The target is a beta/gamma crystallin from Rhodobacterales.

Target sequence: MTPFQCTTFAAILIATPALAQNDVFYVSGAGDDYTIASNANGYVLTSRYPKARFVEAGADSRVVRGVETFYFGKDCDAFHDLFGNGTWGWANGGFGAEFDGFRLMFPRQELPEGPGLDCRW

Starting minibinder sequence: QSRAEWNNPNGNDEDITLHVYLDDPRSGGRLRLLTISKAEARRLADFSDDELRRRYDLSDESARFLRKVIRAFAKDLEARAQ

Predicted structure:
Amino acid sequence: MTPFQCTTFAAILIATPALAQNDVFYVSGAGDDYTIASNANGYVLTSRYPKARFVEAGADSRVVRGVETFYFGKDCDAFHDLFGNGTWGWANGGFGAEFDGFRLMFPRQELPEGPGLDCRW
Amino acid sequence: QSRAEWNNPNGNDEDITLHVYLDDPRSGGRLRLLTISKAEARRLADFSDDELRRRYDLSDESARFLRKVIRAFAKDLEARAQ
Repeated sequence: MTPFQCTTFAAILIATPALAQNDVFYVSGAGDDYTIASNANGYVLTSRYPKARFVEAGADSRVVRGVETFYFGKDCDAFHDLFGNGTWGWANGGFGAEFDGFRLMFPRQELPEGPGLDCRW
Repeated sequence: QSRAEWNNPNGNDEDITLHVYLDDPRSGGRLRLLTISKAEARRLADFSDDELRRRYDLSDESARFLRKVIRAFAKDLEARAQ
């Protein structure tokens, strides 16, 4: 018997996914399609198709492949497994995120409903 | 710093394109974007650093980076065809 009665309670609290947002594609400046879902913590941007990124690290070089995910937080923070921490916001008819050495842009597009709509870049 | 990626915008390998962002002193402090098709990358894979340097008017460092990227892209294209 577990000491945490809250485990059963937490399993009952089901967050509603943004199911309709999964069928809408947003196009980055590089031409890649993303789906965008929102939740209480912000936005999750998931590439429609696998991507490849060339990574050069001193003597070693490799290609990182797979479906790519960006996280936009409600504090205007952003995260990516490869690029680490960055910032995101609305700018000039679109939205995007900036990381050290990388910028992701979605020109002339609007984020779906969710937190963080007032992040100004 | 120079970067490279390739994408599959339509979910098939026919449209895959190499994007190279070069941090080259010849570009006046701006990143130089090269967009290279599958067919072009296959031809360029046989180029030396010096041939790439001259073709794109690059520094030695950018030419070496570009050669590494083109060869990695071409190798990945071969793996996808298997």

Every structure and binding outcome described here comes from computational prediction, not measurement.

## N8Y+P9K

What is your verdict on N8Y+P9K in the binder: tighter, looser, or the same binding? About the same, by prediction. Both loop residues originally just brush the target near Y49. The new tyrosine rests on target P50 and makes a backbone hydrogen bond with it, but binder E5 loses its salt bridge to target K51. Gains and losses may cancel, and the starting design remains the incumbent, the best so far and the parent of the next mutant.

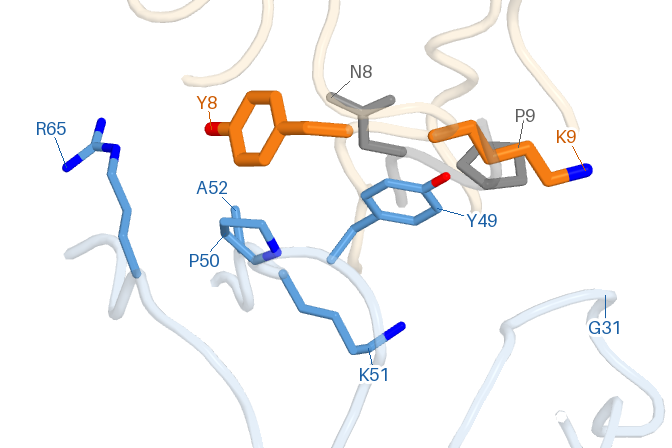
N8Y+P9K near target Y49, P50 and K51, with old side chains gray, new ones orange and target residues blue. Each close-up shows one of several predicted models, with close polar atoms joined by dashes; the text counts only contacts that most of the models share.

## A4K+D76S

Is A4K+D76S a help, a hindrance, or neither? A severe hindrance, the prediction says. In the incumbent, A4 of the first strand pairs its backbone with target F54, and D76 of the third helix forms a salt bridge with target R65. The mutant cannot be placed reliably on the target, and either mutation could be responsible.

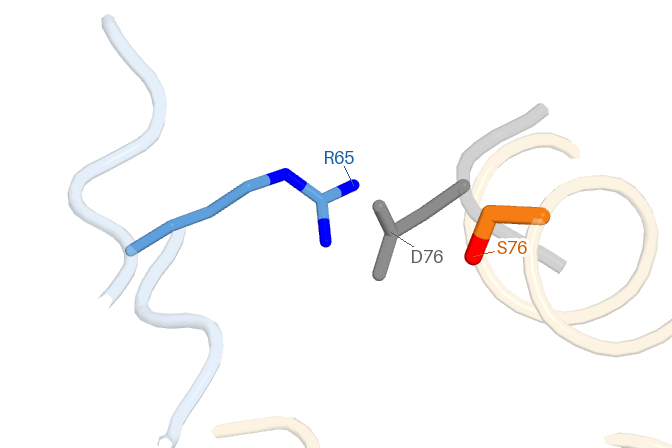
D76S beside target R65.

## N8D+Y21F

How would you characterise the impact of N8D+Y21F on the bound state? Its modelled stability is essentially unaltered. Binder N8 grazes target Y49 and P50, while binder Y21, on the second strand, grazes target A30. Neither replacement keeps a lasting contact, but there was probably little to lose.

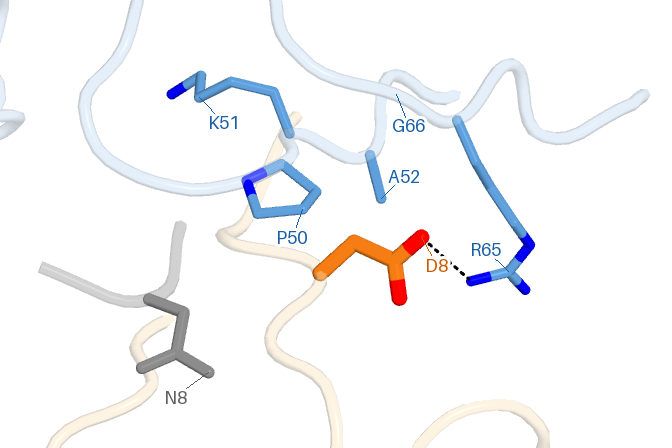
N8D near target P50, K51 and R65, with the old binder overlaid on the new pose.

## D23P+Y56F

Could D23P+Y56F cost the binder some of its grip? No, the predicted grip stays much as before. Binder position 23 lies in a loop and position 56 in the second helix. Neither holds on to the target before or after, which may be why losing a charge and a hydroxyl matters so little.

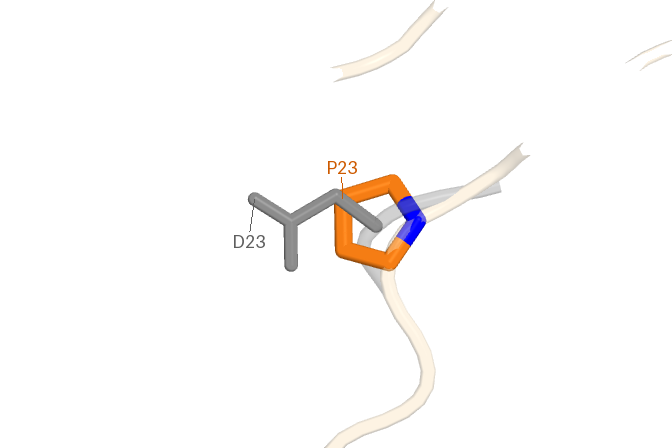
D23P, with no target residue near enough to draw.

## A4R

Does A4R make binding tighter, looser, or the same? Far looser, by prediction. With arginine in place of the alanine that pairs with target F54, no dependable bound arrangement emerges. Here a single mutation is enough. Although the original hydrogen bond uses only backbone atoms, we can infer that the side chain matters, perhaps because the site closely fits alanine's methyl group.

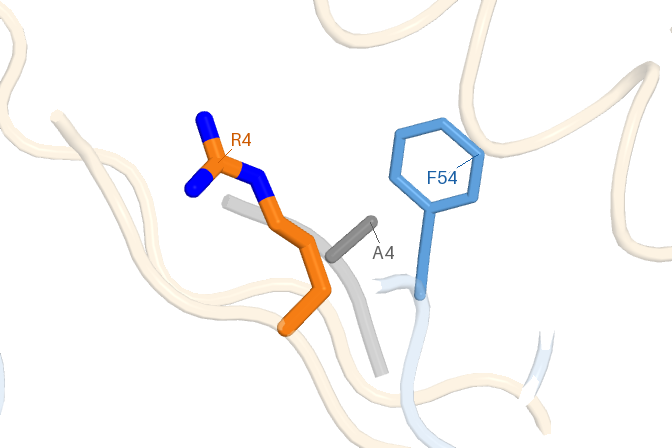
A4R next to target F54.

## N8W+G11F

Would you call N8W+G11F a help, a hindrance, or neither? Neither, really, in the computed result. The original loop residues skim target Y49, with binder N8 also near target P50. Afterwards the tryptophan only skims P50 and the phenylalanine finds no regular partner, so the added rings seem to go largely unused.

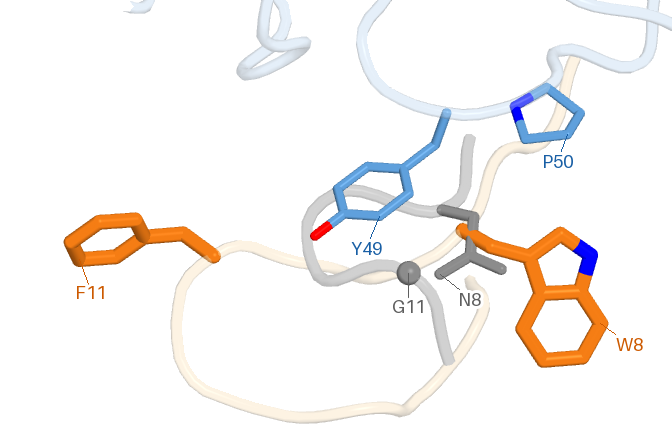
N8W+G11F with target Y49 and P50.

## A4F+P9Y

What does A4F+P9Y do to the bound state? It is predicted to destabilise it greatly. The incumbent's A4 pairs with target F54 and its P9 brushes target Y49, whereas the mutant has no trustworthy placement. After A4R, position 4 is the likelier cause, though this pair cannot establish that.

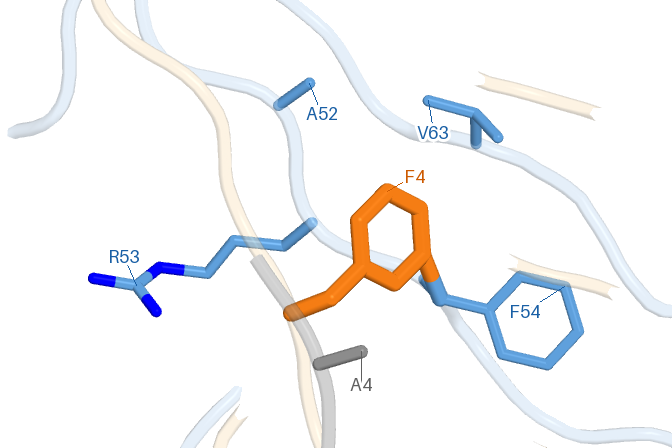
A4F among target A52, R53, F54 and V63.

## S37G

Might S37G weaken the binder's hold? No, the expected hold is about the same. This position on the third strand has no persistent target contact as either serine or glycine. Elsewhere, binder R3 loses its hydrogen bond to the backbone of target G101, apparently at little cost.

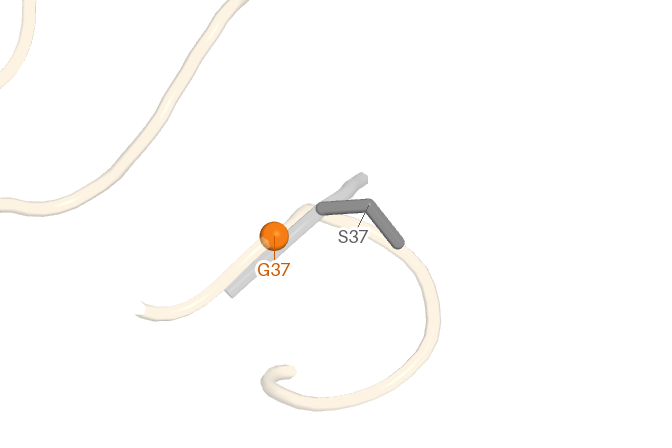
S37G, too far from the target for any of its residues to appear.

## A72S

Tighter, looser, or the same with A72S? Much the same, as modelled. Alanine on the binder's third helix lies against target F54, and serine does likewise. Serine is only a little larger, which plausibly lets it keep that seat despite its polar hydroxyl.

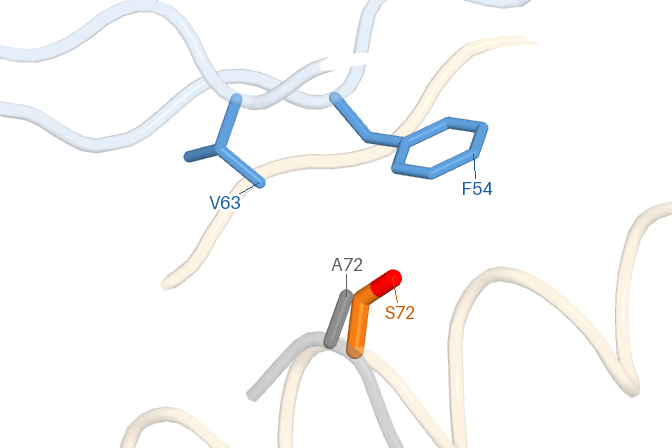
A72S near target F54 and V63.

## R3E+P9E

Does R3E+P9E help binding, hinder it, or neither? Neither, according to the prediction. Binder position 3 trades a hydrogen bond to the backbone of target G101 for packing against target F83, while position 9 stays peripheral. Binder Y21 also settles against target F102, so new packing may offset the lost bond.

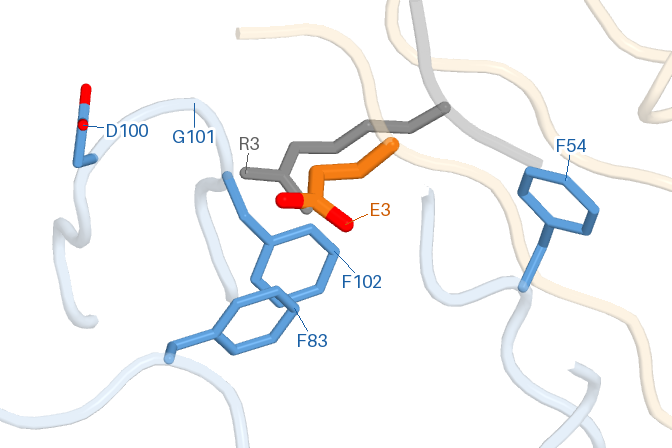
R3E with target F83, D100, G101 and F102.

## E5R+P9D+A72G

How does the bound state fare under E5R+P9D+A72G? It is strongly destabilised in the prediction. Binder E5 had salt bridges with target K51 and R53, and binder A72 leaned on target F54; now no credible complex appears. Arginine could repel those positive partners, and glycine could cost packing and helix stability, but the three mutations cannot be judged separately.

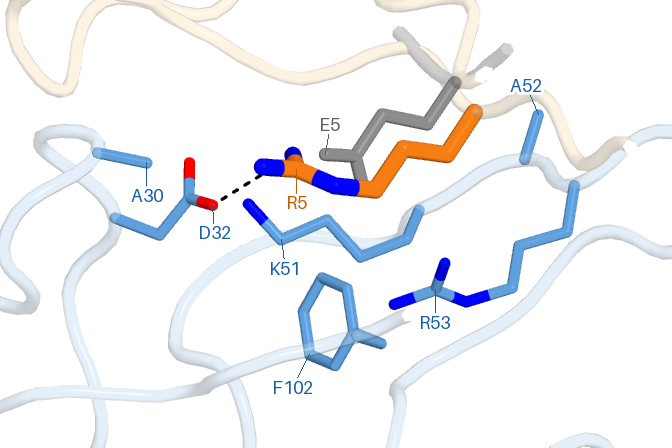
E5R near target D32, K51, R53 and F102.

## N7R

Could N7R cost the binder some of its grip? No, the predicted grip tightens. Asparagine on the first strand touches target D32 and hydrogen bonds to it. Arginine makes a salt bridge with D32 and also reaches target A30, adding packing and a hydrogen bond to its backbone. That broader reach seems to outweigh the nearby positive charge of target K51. This mutant becomes the incumbent.

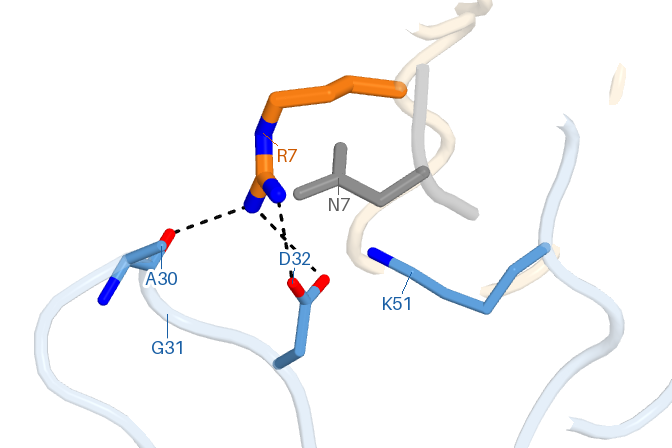
N7R beside target A30, G31, D32 and K51.

## R7F+A79R

Your verdict on R7F+A79R: tighter, looser, or the same? Tighter, by prediction, and both mutations are carried forward. Binder F7 gives up arginine's polar bonds but lies across target A30, G31, D32 and K51, with no charge to repel the lysine. Covering this patch may matter more than pairing charges. On the binder's third helix, previously unengaged position 79 now rests against target R65 despite their like charges. Neither mutation can take sole credit.

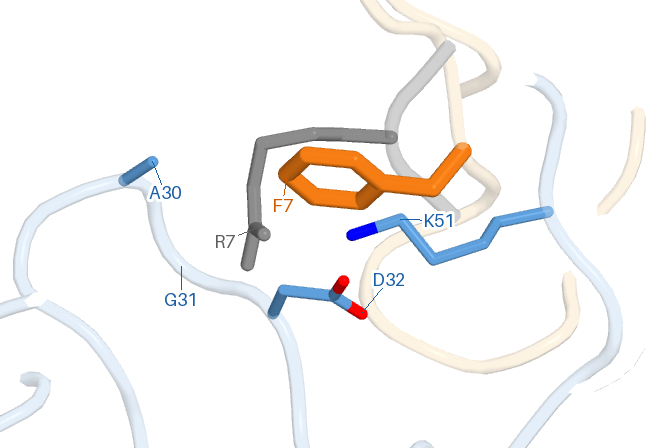
R7F with target A30, G31, D32 and K51, the old binder superimposed on the new pose.

## N8A+N10D+V69A

Is N8A+N10D+V69A a help, a hindrance, or neither? A predicted help, and all three join the incumbent. Binder A8 still grazes target Y49, and binder D10 keeps the backbone hydrogen bond to it, though near the like charge of target D33. Binder A69 still meets target F54, while neighbouring binder K68 gains packing on target F54 and E56. A smaller residue 69 might let the helix settle closer, but the contacts do not single out a cause.

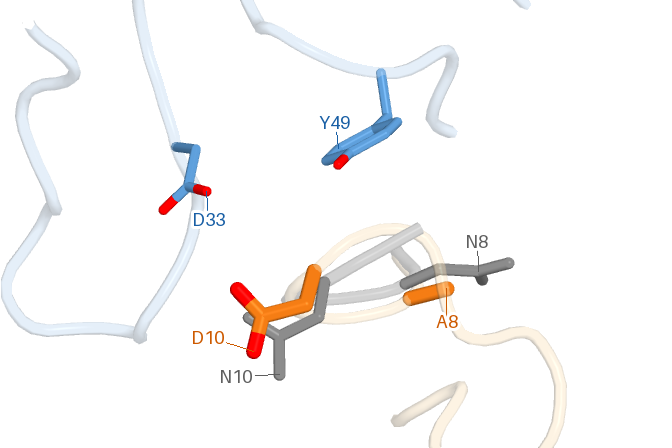
N8A+N10D near target D33 and Y49.

## D10L+Y21L

How would you describe the effect of D10L+Y21L on the bound state? The modelled complex is greatly destabilised. Binder position 10 loses its backbone hydrogen bond to target Y49, and position 21 loses the packing it now has on target F102. Binder H19 also parts from target A30. Either leucine could be disturbing these supporting contacts.

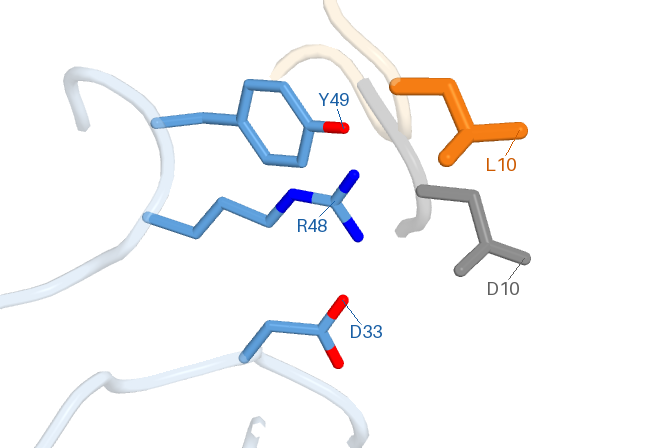
D10L with target D33, R48 and Y49.

## A4Q+E5V+W6F

Could A4Q+E5V+W6F loosen the binder's hold? Yes, the computed hold loosens sharply. The incumbent's A4 and W6 pair their backbones with target F54 and A52, while its E5 bridges to target K51 and R53. In the mutant, the binder shifts, and Q4, V5 and F6 merely lean on target V55, D81 and R53 respectively. Such packing appears a poor substitute for strand pairing and matched charges.

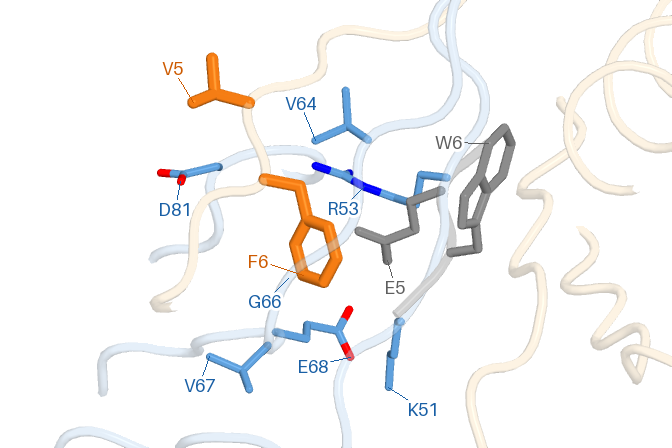
E5V+W6F near target K51, R53 and D81, with the old binder overlaid on the new pose.

## Y21Q+L31R+R79E

Is binding tighter, looser, or the same with Y21Q+L31R+R79E? About the same, by prediction, so the incumbent stays. Binder Q21 keeps contact with target F102 and adds a hydrogen bond to the backbone of target R103. Binder loop residue 31 exchanges packing on F102 for a salt bridge with target E98, and binder E79 forms another with target R65. Why no gain? The contacts do not say, though exposed salt bridges often add little in water.

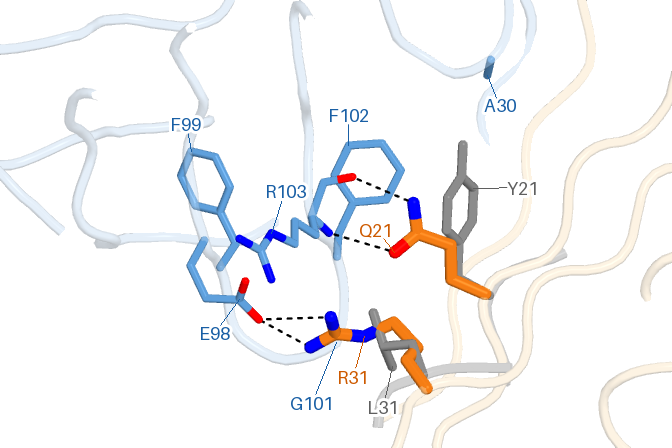
Y21Q+L31R among target E98, G101, F102 and R103.

## F7W+F65Q

Would F7W+F65Q help, hinder, or do neither? It is predicted to hinder binding. Binder W7 covers much the same patch as phenylalanine and adds a hydrogen bond to target D32. On the third helix, however, binder F65 lay against target F54 and E56, whereas glutamine only brushes E56. That lost packing is a plausible cause, although neither mutation is tested alone.

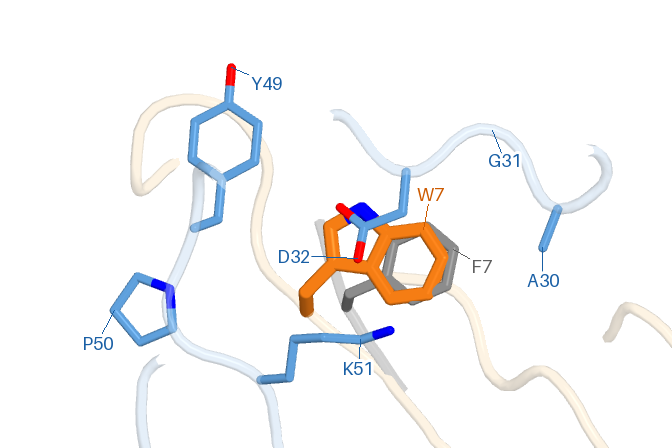
F7W beside target A30, D32, Y49 and K51.

## A4G+E5R+F7R

What becomes of the bound state with A4G+E5R+F7R? It is heavily destabilised, as modelled. The binder sits differently, and these three positions lose their hold on target F54, K51, R53 and the patch around A30. Arginine at binder position 7 was accommodated earlier, so suspicion falls more on the flexible glycine and the reversed charge at position 5.

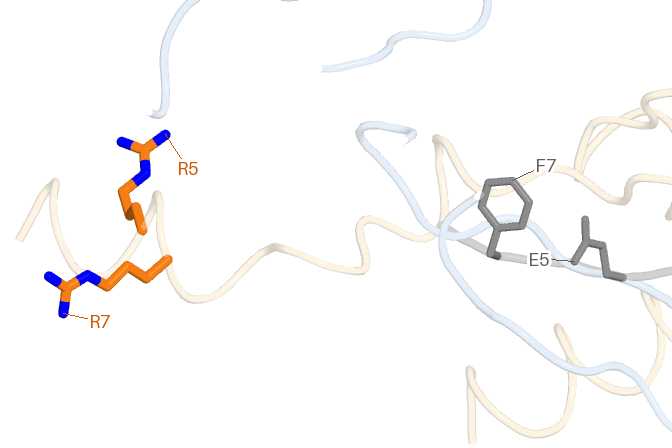
E5R+F7R, with the old binder laid over the new pose and no target residue close enough to show.

## What the predictions favor

The best design is the incumbent established by N8A+N10D+V69A. Relative to the start it carries N7F+N8A+N10D+V69A+A79R, and it is predicted to bind far better, with a confidently modelled interface.

Final sequence: QSRAEWFAPDGNDEDITLHVYLDDPRSGGRLRLLTISKAEARRLADFSDDELRRRYDLSDESARFLRKAIRAFAKDLERRAQ

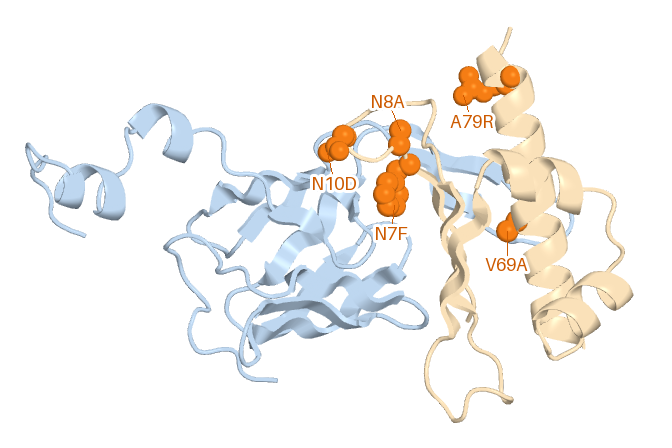
The whole final complex, with the target pale blue, the binder pale orange and side chains that differ from the start as orange spheres.

So what does this target want from a binder? The predictions favor a first strand whose positions 4 and 6 pair with the backbones of target F54 and A52. Along that strand they favor alanine at 4, glutamate at 5 facing target K51 and R53, and a broad side chain such as phenylalanine at 7, covering target A30 to D32. Tryptophan at 6 packs against target A52 and V63, though it is never varied alone.

They also favor a helix that surrounds target F54, with phenylalanine at binder position 65 and small residues at 69 and 72, flanked by salt bridges from binder K68 and D76 to target E56 and R65. Binder positions 10 and 21 appear to lend support at target Y49 and F102, while loop positions 8 and 9 tolerate varied chemistry.

The clearest thing to avoid is arginine at binder position 4. Every other mutant that replaces A4 or E5 also fares far worse, as does the leucine pair at 10 and 21, although those mutations come in combinations. Extra rings in the loop and extra salt bridges at the rim bring no predicted gain.